# Nanobody mutations against a barstar domain protein

The target is a barstar (barnase inhibitor) domain-containing protein from Pseudomonadales.

Target sequence: MDTIVIDCQNVRDESDFWQLYVDIVRPEGAEFFGRNVSAFWDAISGGGPGWPGDVKLLFVHAETLSSINSGHLLRRLQEIQLHSQRLRVELGKDT

Starting nanobody, numbered sequentially along the chain: QVQLAESGGGLVQPGGSLRLSCSASGGSGGFGRMGWYRQAPGKQRELVASIIMLFDGETNYADSVKGRFTISRDNVEKRVYLEMNNLKPEDTAVYYCNALRDRKDYWGQGTQVTVSS

Folding the sequences together gives this model.
Amino acid sequence: MDTIVIDCQNVRDESDFWQLYVDIVRPEGAEFFGRNVSAFWDAISGGGPGWPGDVKLLFVHAETLSSINSGHLLRRLQEIQLHSQRLRVELGKDT
Amino acid sequence: QVQLAESGGGLVQPGGSLRLSCSASGGSGGFGRMGWYRQAPGKQRELVASIIMLFDGETNYADSVKGRFTISRDNVEKRVYLEMNNLKPEDTAVYYCNALRDRKDYWGQGTQVTVSS
């Protein structure tokens, strides 16, 4: 199973995050993808609009997401990580 | 191995209520969506209700059951419930629990619901 690396370094808001996902992953049904965490969970766990294919998703530099929606986006991705073997979230150094 | 177990079916009069329960066991990882389908004799299986198993639990209902049926979940115990109110003869069917993971559907063996005067 291939891994797609999604670099969050330049993400400034949630709209940027979902556009980055679409641009990098080129998921199935992208034009019908709801661009929110519930739609994303539905896509990667069950299939449907936003399905990434049989791949693992690795989000790197994800600490940049901590300022988006008061950290809710990052927390939601970390929740998905606990329930899925398809998604991993890597934070930068915490020095 | 994933296994789904339904309970709560039975015979009820029109206007009555039933509560179906489904529990999931086996396998690793969570399900993306769980729900209920039903199949009457000679008809195709149809969606009744579904719920996303993470976050705010977005629900989807068939038009024929909206306002009468309610789906709910227990994320910790991997269970879903279908509360059926104001039951009608056309709700008579075998109700199947469904769970979806990695584009694969898992099905229970079904529970009979009969609405008869």
């Amino acid at each position: 199973m291939d891994t797609i690396v999604i670099d969050c370094q330049n993400v400034r808001d949630e709209s940027d995050f979902w556009q980055l996902y679409v641009d990098i992953v080129r998921p199935e049904g992208a034009e019908f993808f709801g661009r929110n965490v519930s739609a994303f969970w539905d896509a990667i766990s069950g299939g449907g609009p936003g399905w990434p294919g049989d791949v693992k998703l690795l989000f790197v530099h994800a600490e940049t997401l901590s300022s988006i929606n008061s950290g809710h986006l990052l927390r939601r991705l970390q929740e998905i990580q606990l329930h899925s073997q398809r998604l991993r979230v890597e934070l930068g150094k915490d020095t | 191995q994933v296994q789904l177990a339904e309970s709560g079916g039975g015979l009820v009069q029109p206007g009555g209520s039933l509560r179906l329960s489904c529990s999931a066991s086996g396998g690793s990882g969570g399900f993306g969506r769980m729900g209920w389908y039903r199949q009457a004799p000679g008809k195709q299986r149809e969606l009744v209700a579904s719920i996303i198993m993470l976050f705010d639990g977005e629900t989807n209902y068939a038009d024929s059951v909206k306002g009468r049926f309610t789906i709910s979940r227990d994320n910790v115990e991997k269970r879903v419930y279908l509360e059926m109110n104001n039951l009608k003869p056309e709700d008579t069917a075998v109700y199947y629990c469904n769970a979806l993971r990695d584009r694969k559907d898992y099905w229970g063996q079904g529970t009979q619901v009969t609405v008869s005067s």

All structures here, and every verdict on whether binding rises, falls or holds, come from computation rather than measurement.

## CDR1 and CDR2 beside target Trp41

The first mutant is Gly32Asp, in CDR1, where the glycine backbone hydrogen-bonds to target Trp41. Computed binding goes down, and the mutant has no reliable pose. A backbone this close to the target probably leaves little room for a side chain. The starting design remains the template, the best design so far, against which the next mutant is compared.

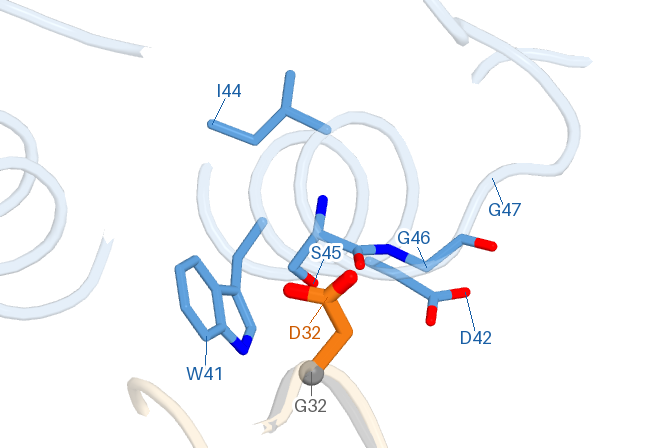
Gly32Asp laid onto the template's pose near target Trp41, Asp42 and Ser45, with the old side chain gray, the new one orange and target residues blue. Dashes in these pictures mark polar contacts in a single prediction; a bond that most other predictions lack is treated as absent in the text.

Phe55Val changes a CDR2 ring that rests against target Val37, Trp41, Arg76, Glu79 and Ile80. This sends computed binding down, with no dependable placement. Valine is also hydrophobic, but likely too short to fill the space between these helical residues.

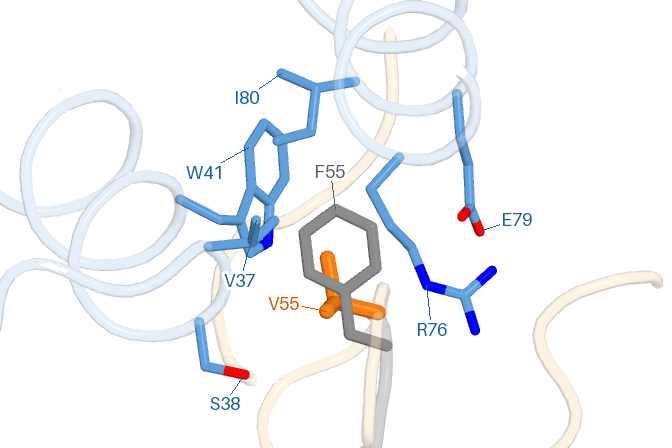
Phe55Val among target Val37, Trp41, Arg76, Glu79 and Ile80.

## CDR3 and the flank of CDR2

Arg103Ser replaces a CDR3 arginine that forms a salt bridge with target Glu28, makes a backbone hydrogen bond with Gly46 and lies against Gly47 and Trp51. Down goes computed binding, and the pose becomes uncertain. Serine lacks both the charge and the long chain that can cover a tryptophan ring, so either loss could be responsible.

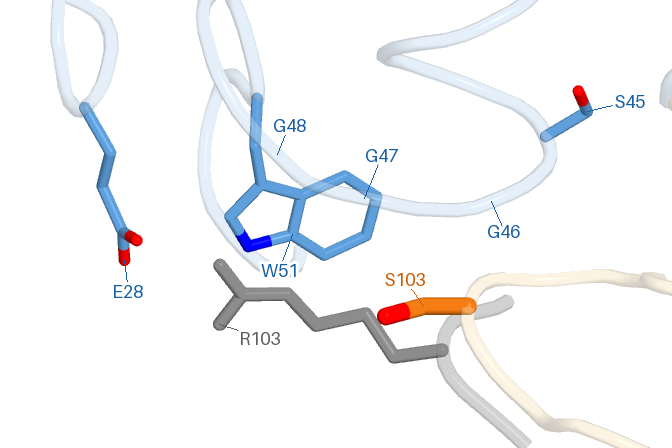
Arg103Ser with target Glu28, Gly46, Gly47 and Trp51.

Glu58Asp shortens a CDR2 residue that has no consistent contact with the target. Computed binding stays about level. The aspartate just grazes target Ser38, and keeping the same charge at the rim presumably disturbs little. The template keeps Glu58.

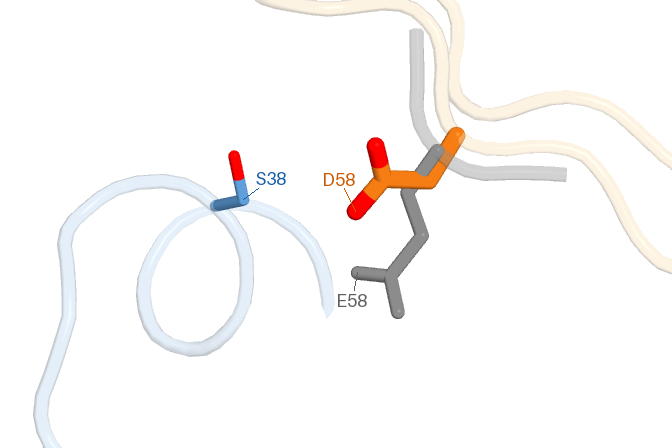
Glu58Asp beside target Ser38.

Leu100Phe enlarges a CDR3 side chain that sits on target Gly46. Computed binding goes down, and no trustworthy complex emerges. Against a glycine, the leucine meets the target's backbone directly, where a rigid ring may not fit.

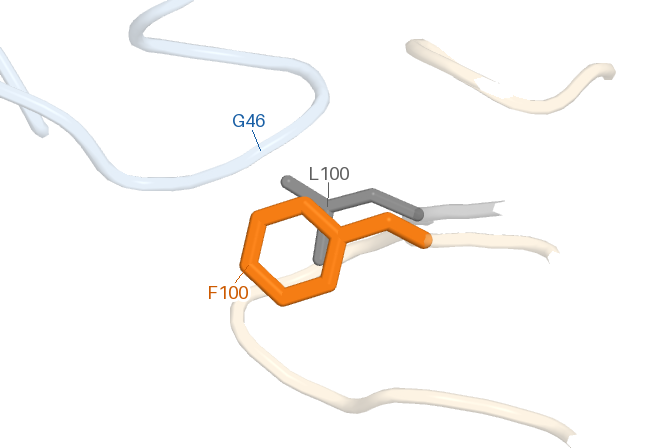
Leu100Phe beside target Gly46.

Next is Asp102Gly, at a CDR3 residue with a backbone hydrogen bond to target Ser45 and a salt bridge to Arg86. Computed binding goes down here too, without a settled pose. Glycine could still make the backbone bond, but it offers Arg86 no side chain and probably loosens the loop.

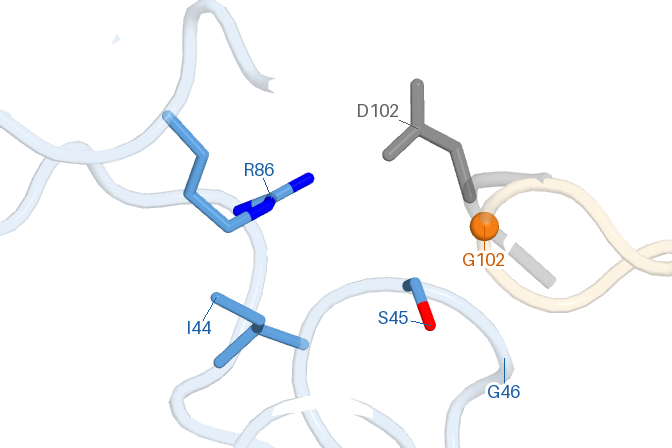
Asp102Gly with target Ser45 and Arg86.

## CDR1, from target His83 to Ser45

Gly29Leu adds a side chain where the binder only brushes target His83. Computed binding goes up. The leucine lies across target His83, Ser84 and Gln85, and binder Arg103 now also presses against target Gly46. The likely benefit is that leucine covers surface at the end of a helix that glycine leaves bare. This mutant becomes the template.

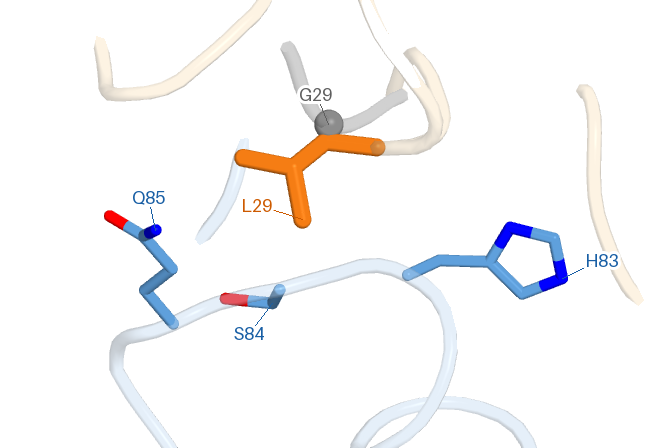
Gly29Leu with target His83, Ser84 and Gln85.

In this template, binder Gly32 lightly touches target Trp41 and Ser45, and Gly32Ile puts a branched hydrophobic group there. Computed binding goes down sharply, with no credible pose. Since aspartate also fares poorly, lack of space looks a better explanation than charge. Branching next to the backbone may make isoleucine especially awkward.

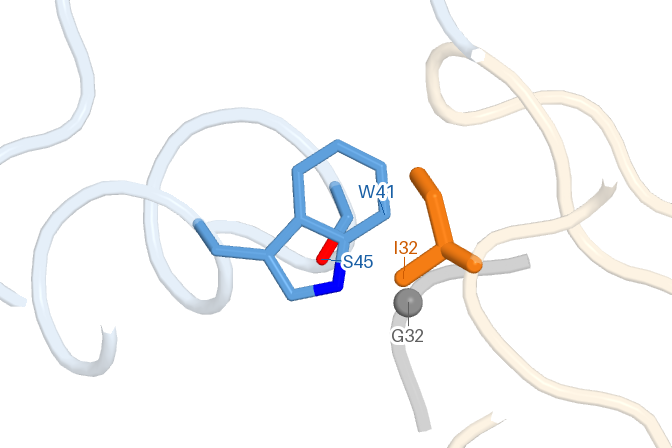
Gly32Ile with target Trp41 and Ser45.

Leu29Arg swaps the leucine lying on target His83, Ser84 and Gln85 for a long, charged residue. The result is that computed binding goes down, and the binder cannot be placed with confidence. Arginine may cover this patch less snugly, and it would bring positive charge near target Arg86.

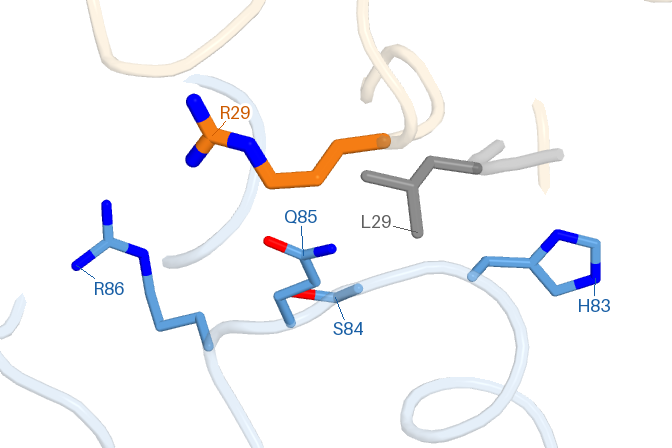
Leu29Arg with target His83, Ser84, Gln85 and Arg86.

Gly32His tries a polar ring in place of the glycine that skims target Trp41 and Ser45. Computed binding goes down. The histidine contacts target Asp42, Ser45 and Gly46 and hydrogen-bonds to Ser45, while binder Arg103 gains a hydrogen bond to the target's Gly47 backbone. However, binder Leu29 leaves target Ser84 and Gln85, and binder Arg33 loses its salt bridge to target Asp42. Making room for the ring seems to displace CDR1, so new contacts come at the expense of existing ones.

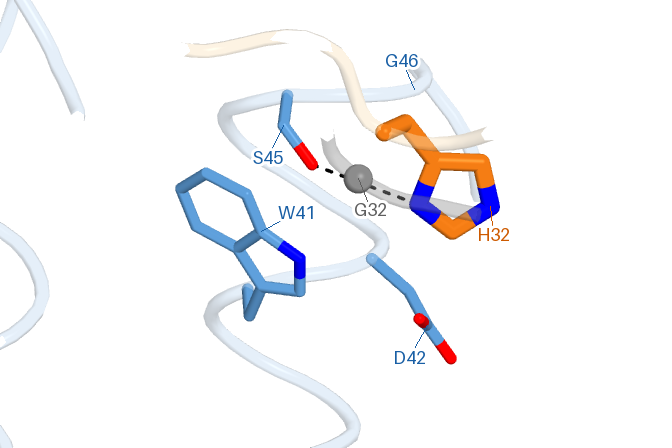
Gly32His with target Trp41, Asp42, Ser45 and Gly46.

## CDR2 on the target's helices

Phe55Tyr adds a hydroxyl to the ring nestled among target Val37, Trp41, Arg76, Glu79 and Ile80. With it, computed binding goes down. Tyrosine keeps most of these neighbors, trades Glu79 for Ser38 and hydrogen-bonds to the Arg76 backbone. Elsewhere, binder Asp56 meets target Ser38, binder Leu29 loses target His83, and binder Arg103 shifts its backbone bond from target Ser45 to Gly46. Accommodating the hydroxyl apparently nudges the whole binder, at a cost the extra hydrogen bond does not repay.

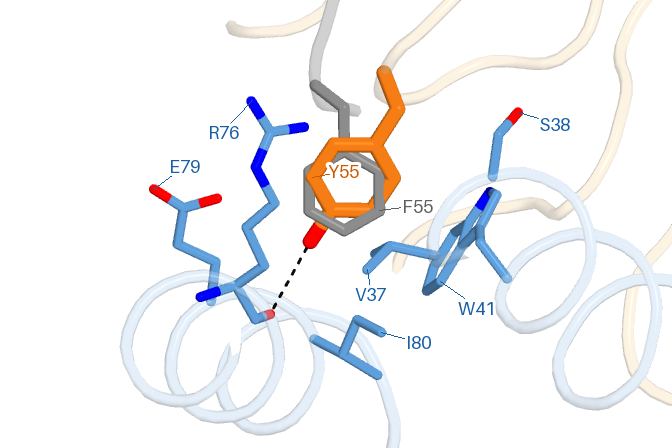
Phe55Tyr among target Val37, Ser38, Trp41, Arg76, Glu79 and Ile80.

Phe55Glu replaces the same ring with a carboxylate. Computed binding goes down steeply, leaving no reliable pose. Although target Arg76 is close, the charge would sit among hydrophobic side chains and near target Glu79. Together with valine and tyrosine, this suggests a site that wants a nonpolar group of about phenylalanine's size.

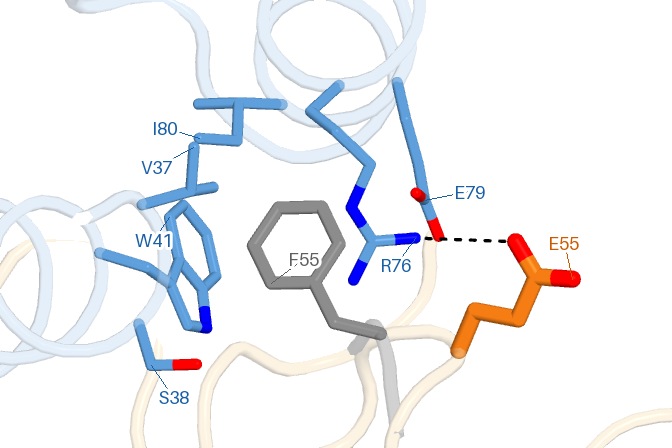
Glutamate replacing binder Phe55 near target Trp41, Arg76, Glu79 and Ile80.

Leu54Phe alters the adjacent residue, which is tucked against target Trp41, Glu79, Ile80 and His83. Computed binding goes down by a large margin, and the placement is uncertain. Leucine probably fills this space already, so a wider ring would crowd it.

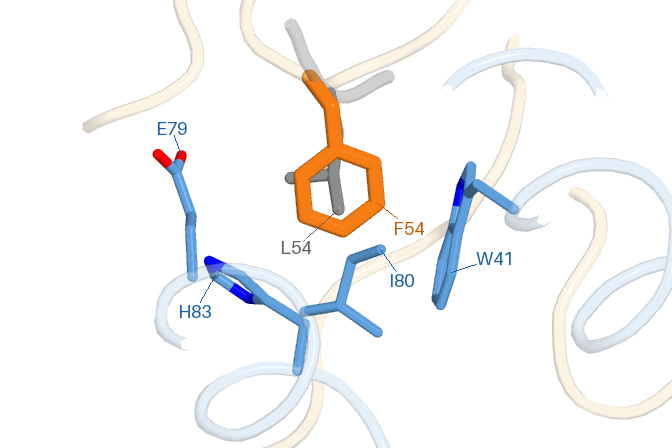
Leu54Phe with target Trp41, Glu79, Ile80 and His83.

## Around target Trp41, Ser38 and Ser45

Phe31Trp enlarges a CDR1 ring that has only glancing contact with target Trp41. Computed binding goes up. The tryptophan itself is hardly in touch with Trp41 either. Binder Ile52 now reaches target Ser38, while binder Leu29 loses target His83 and binder Arg103 loses its salt bridge to target Glu28. These contacts do not explain the gain, though the larger ring might help shape the binder's own loops. The mutation is carried into the template.

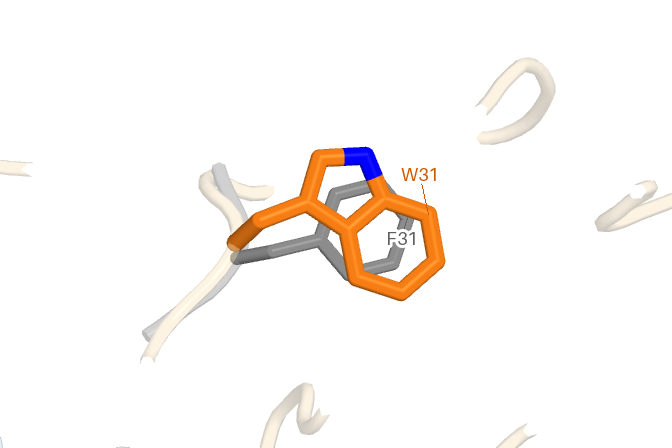
Phe31Trp, with no target residue close enough to be drawn.

Ile52Gln puts an amide in place of the CDR2 isoleucine now resting on target Ser38. For this mutant, computed binding goes up. The glutamine hydrogen-bonds to the backbone and side chain of target Ser38 and to Asp42, and it lies against Ser38 and Trp41. Binder Glu58 also gains a hydrogen bond to target Ser38. An amide can both donate and accept hydrogen bonds, which likely suits this polar patch better than a hydrocarbon does. This is the new template.

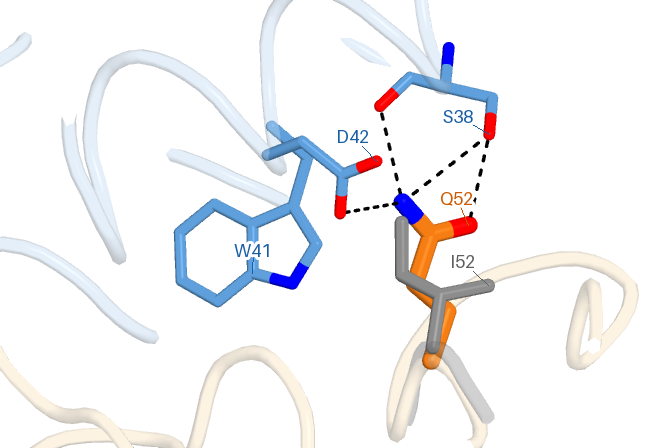
Ile52Gln with target Ser38, Trp41 and Asp42.

Asp102Tyr replaces the CDR3 aspartate that pairs with target Arg86 and bonds through its backbone to Ser45. Computed binding is essentially unchanged. Tyrosine keeps the backbone bond and spreads over target Ser45, Trp51 and Arg86, while binder Arg103 moves its backbone bond from target Ser45 to Gly46. Ring packing seems to compensate for the lost salt bridge, which glycine could not do. The template keeps Asp102.

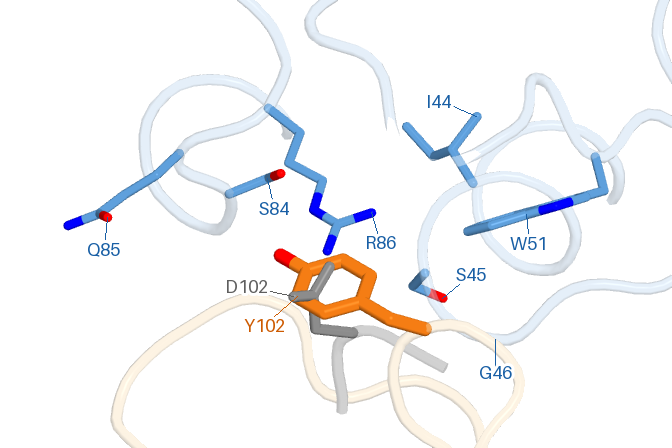
Asp102Tyr with target Ser45, Trp51 and Arg86.

## What this target wants from a binder

The best design combines Gly29Leu, Phe31Trp and Ile52Gln. Its computed binding is far above that of the starting nanobody, although the modelled interface is only moderately certain.

Final sequence: QVQLAESGGGLVQPGGSLRLSCSASGGSLGWGRMGWYRQAPGKQRELVASIQMLFDGETNYADSVKGRFTISRDNVEKRVYLEMNNLKPEDTAVYYCNALRDRKDYWGQGTQVTVSS

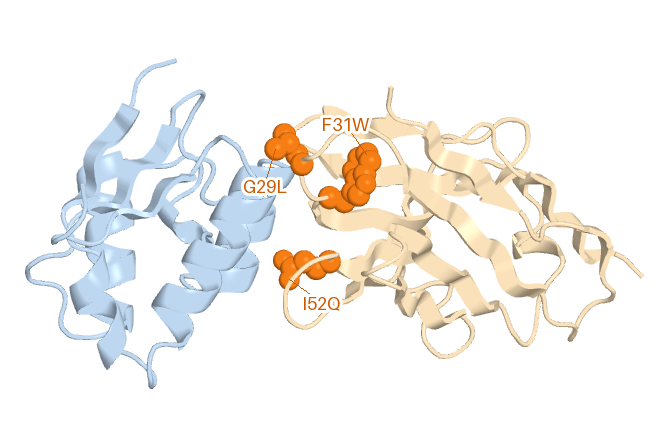
The final complex, with the target pale blue, the binder pale orange and side chains that differ from the start as orange spheres.

The predictions favor a closely fitted hydrophobic center, with binder Leu54 and Phe55 against target Trp41 and Ile80. Position 54 does better with leucine than with a ring, and position 55 does best with phenylalanine. Beside them, the polar patch at target Ser38 and Asp42 suits a hydrogen-bonding side chain such as binder Gln52. Binder Arg33 and Asp56 form salt bridges to target Asp42 and Arg76 in the final model, but neither is tested by mutation.

In CDR1, the predictions favor leucine at 29 over target Ser84 and Gln85, tryptophan at 31 for reasons that remain unclear, and glycine at 32. The backbone of binder Gly30 bonds to target His83.

In CDR3, they favor leucine at 100 on target Gly46 and backbone hydrogen bonds to target Ser45. Position 102 wants a side chain that engages target Arg86, whether by charge or by packing. Position 103 prefers arginine to serine, perhaps for its reach over target Trp51, since the best design does without the Glu28 salt bridge.

The changes to avoid, by these predictions, are a side chain at binder position 32, phenylalanine at 54 or 100, a smaller or more polar residue at 55, arginine at 29, and stripping back 102 or 103.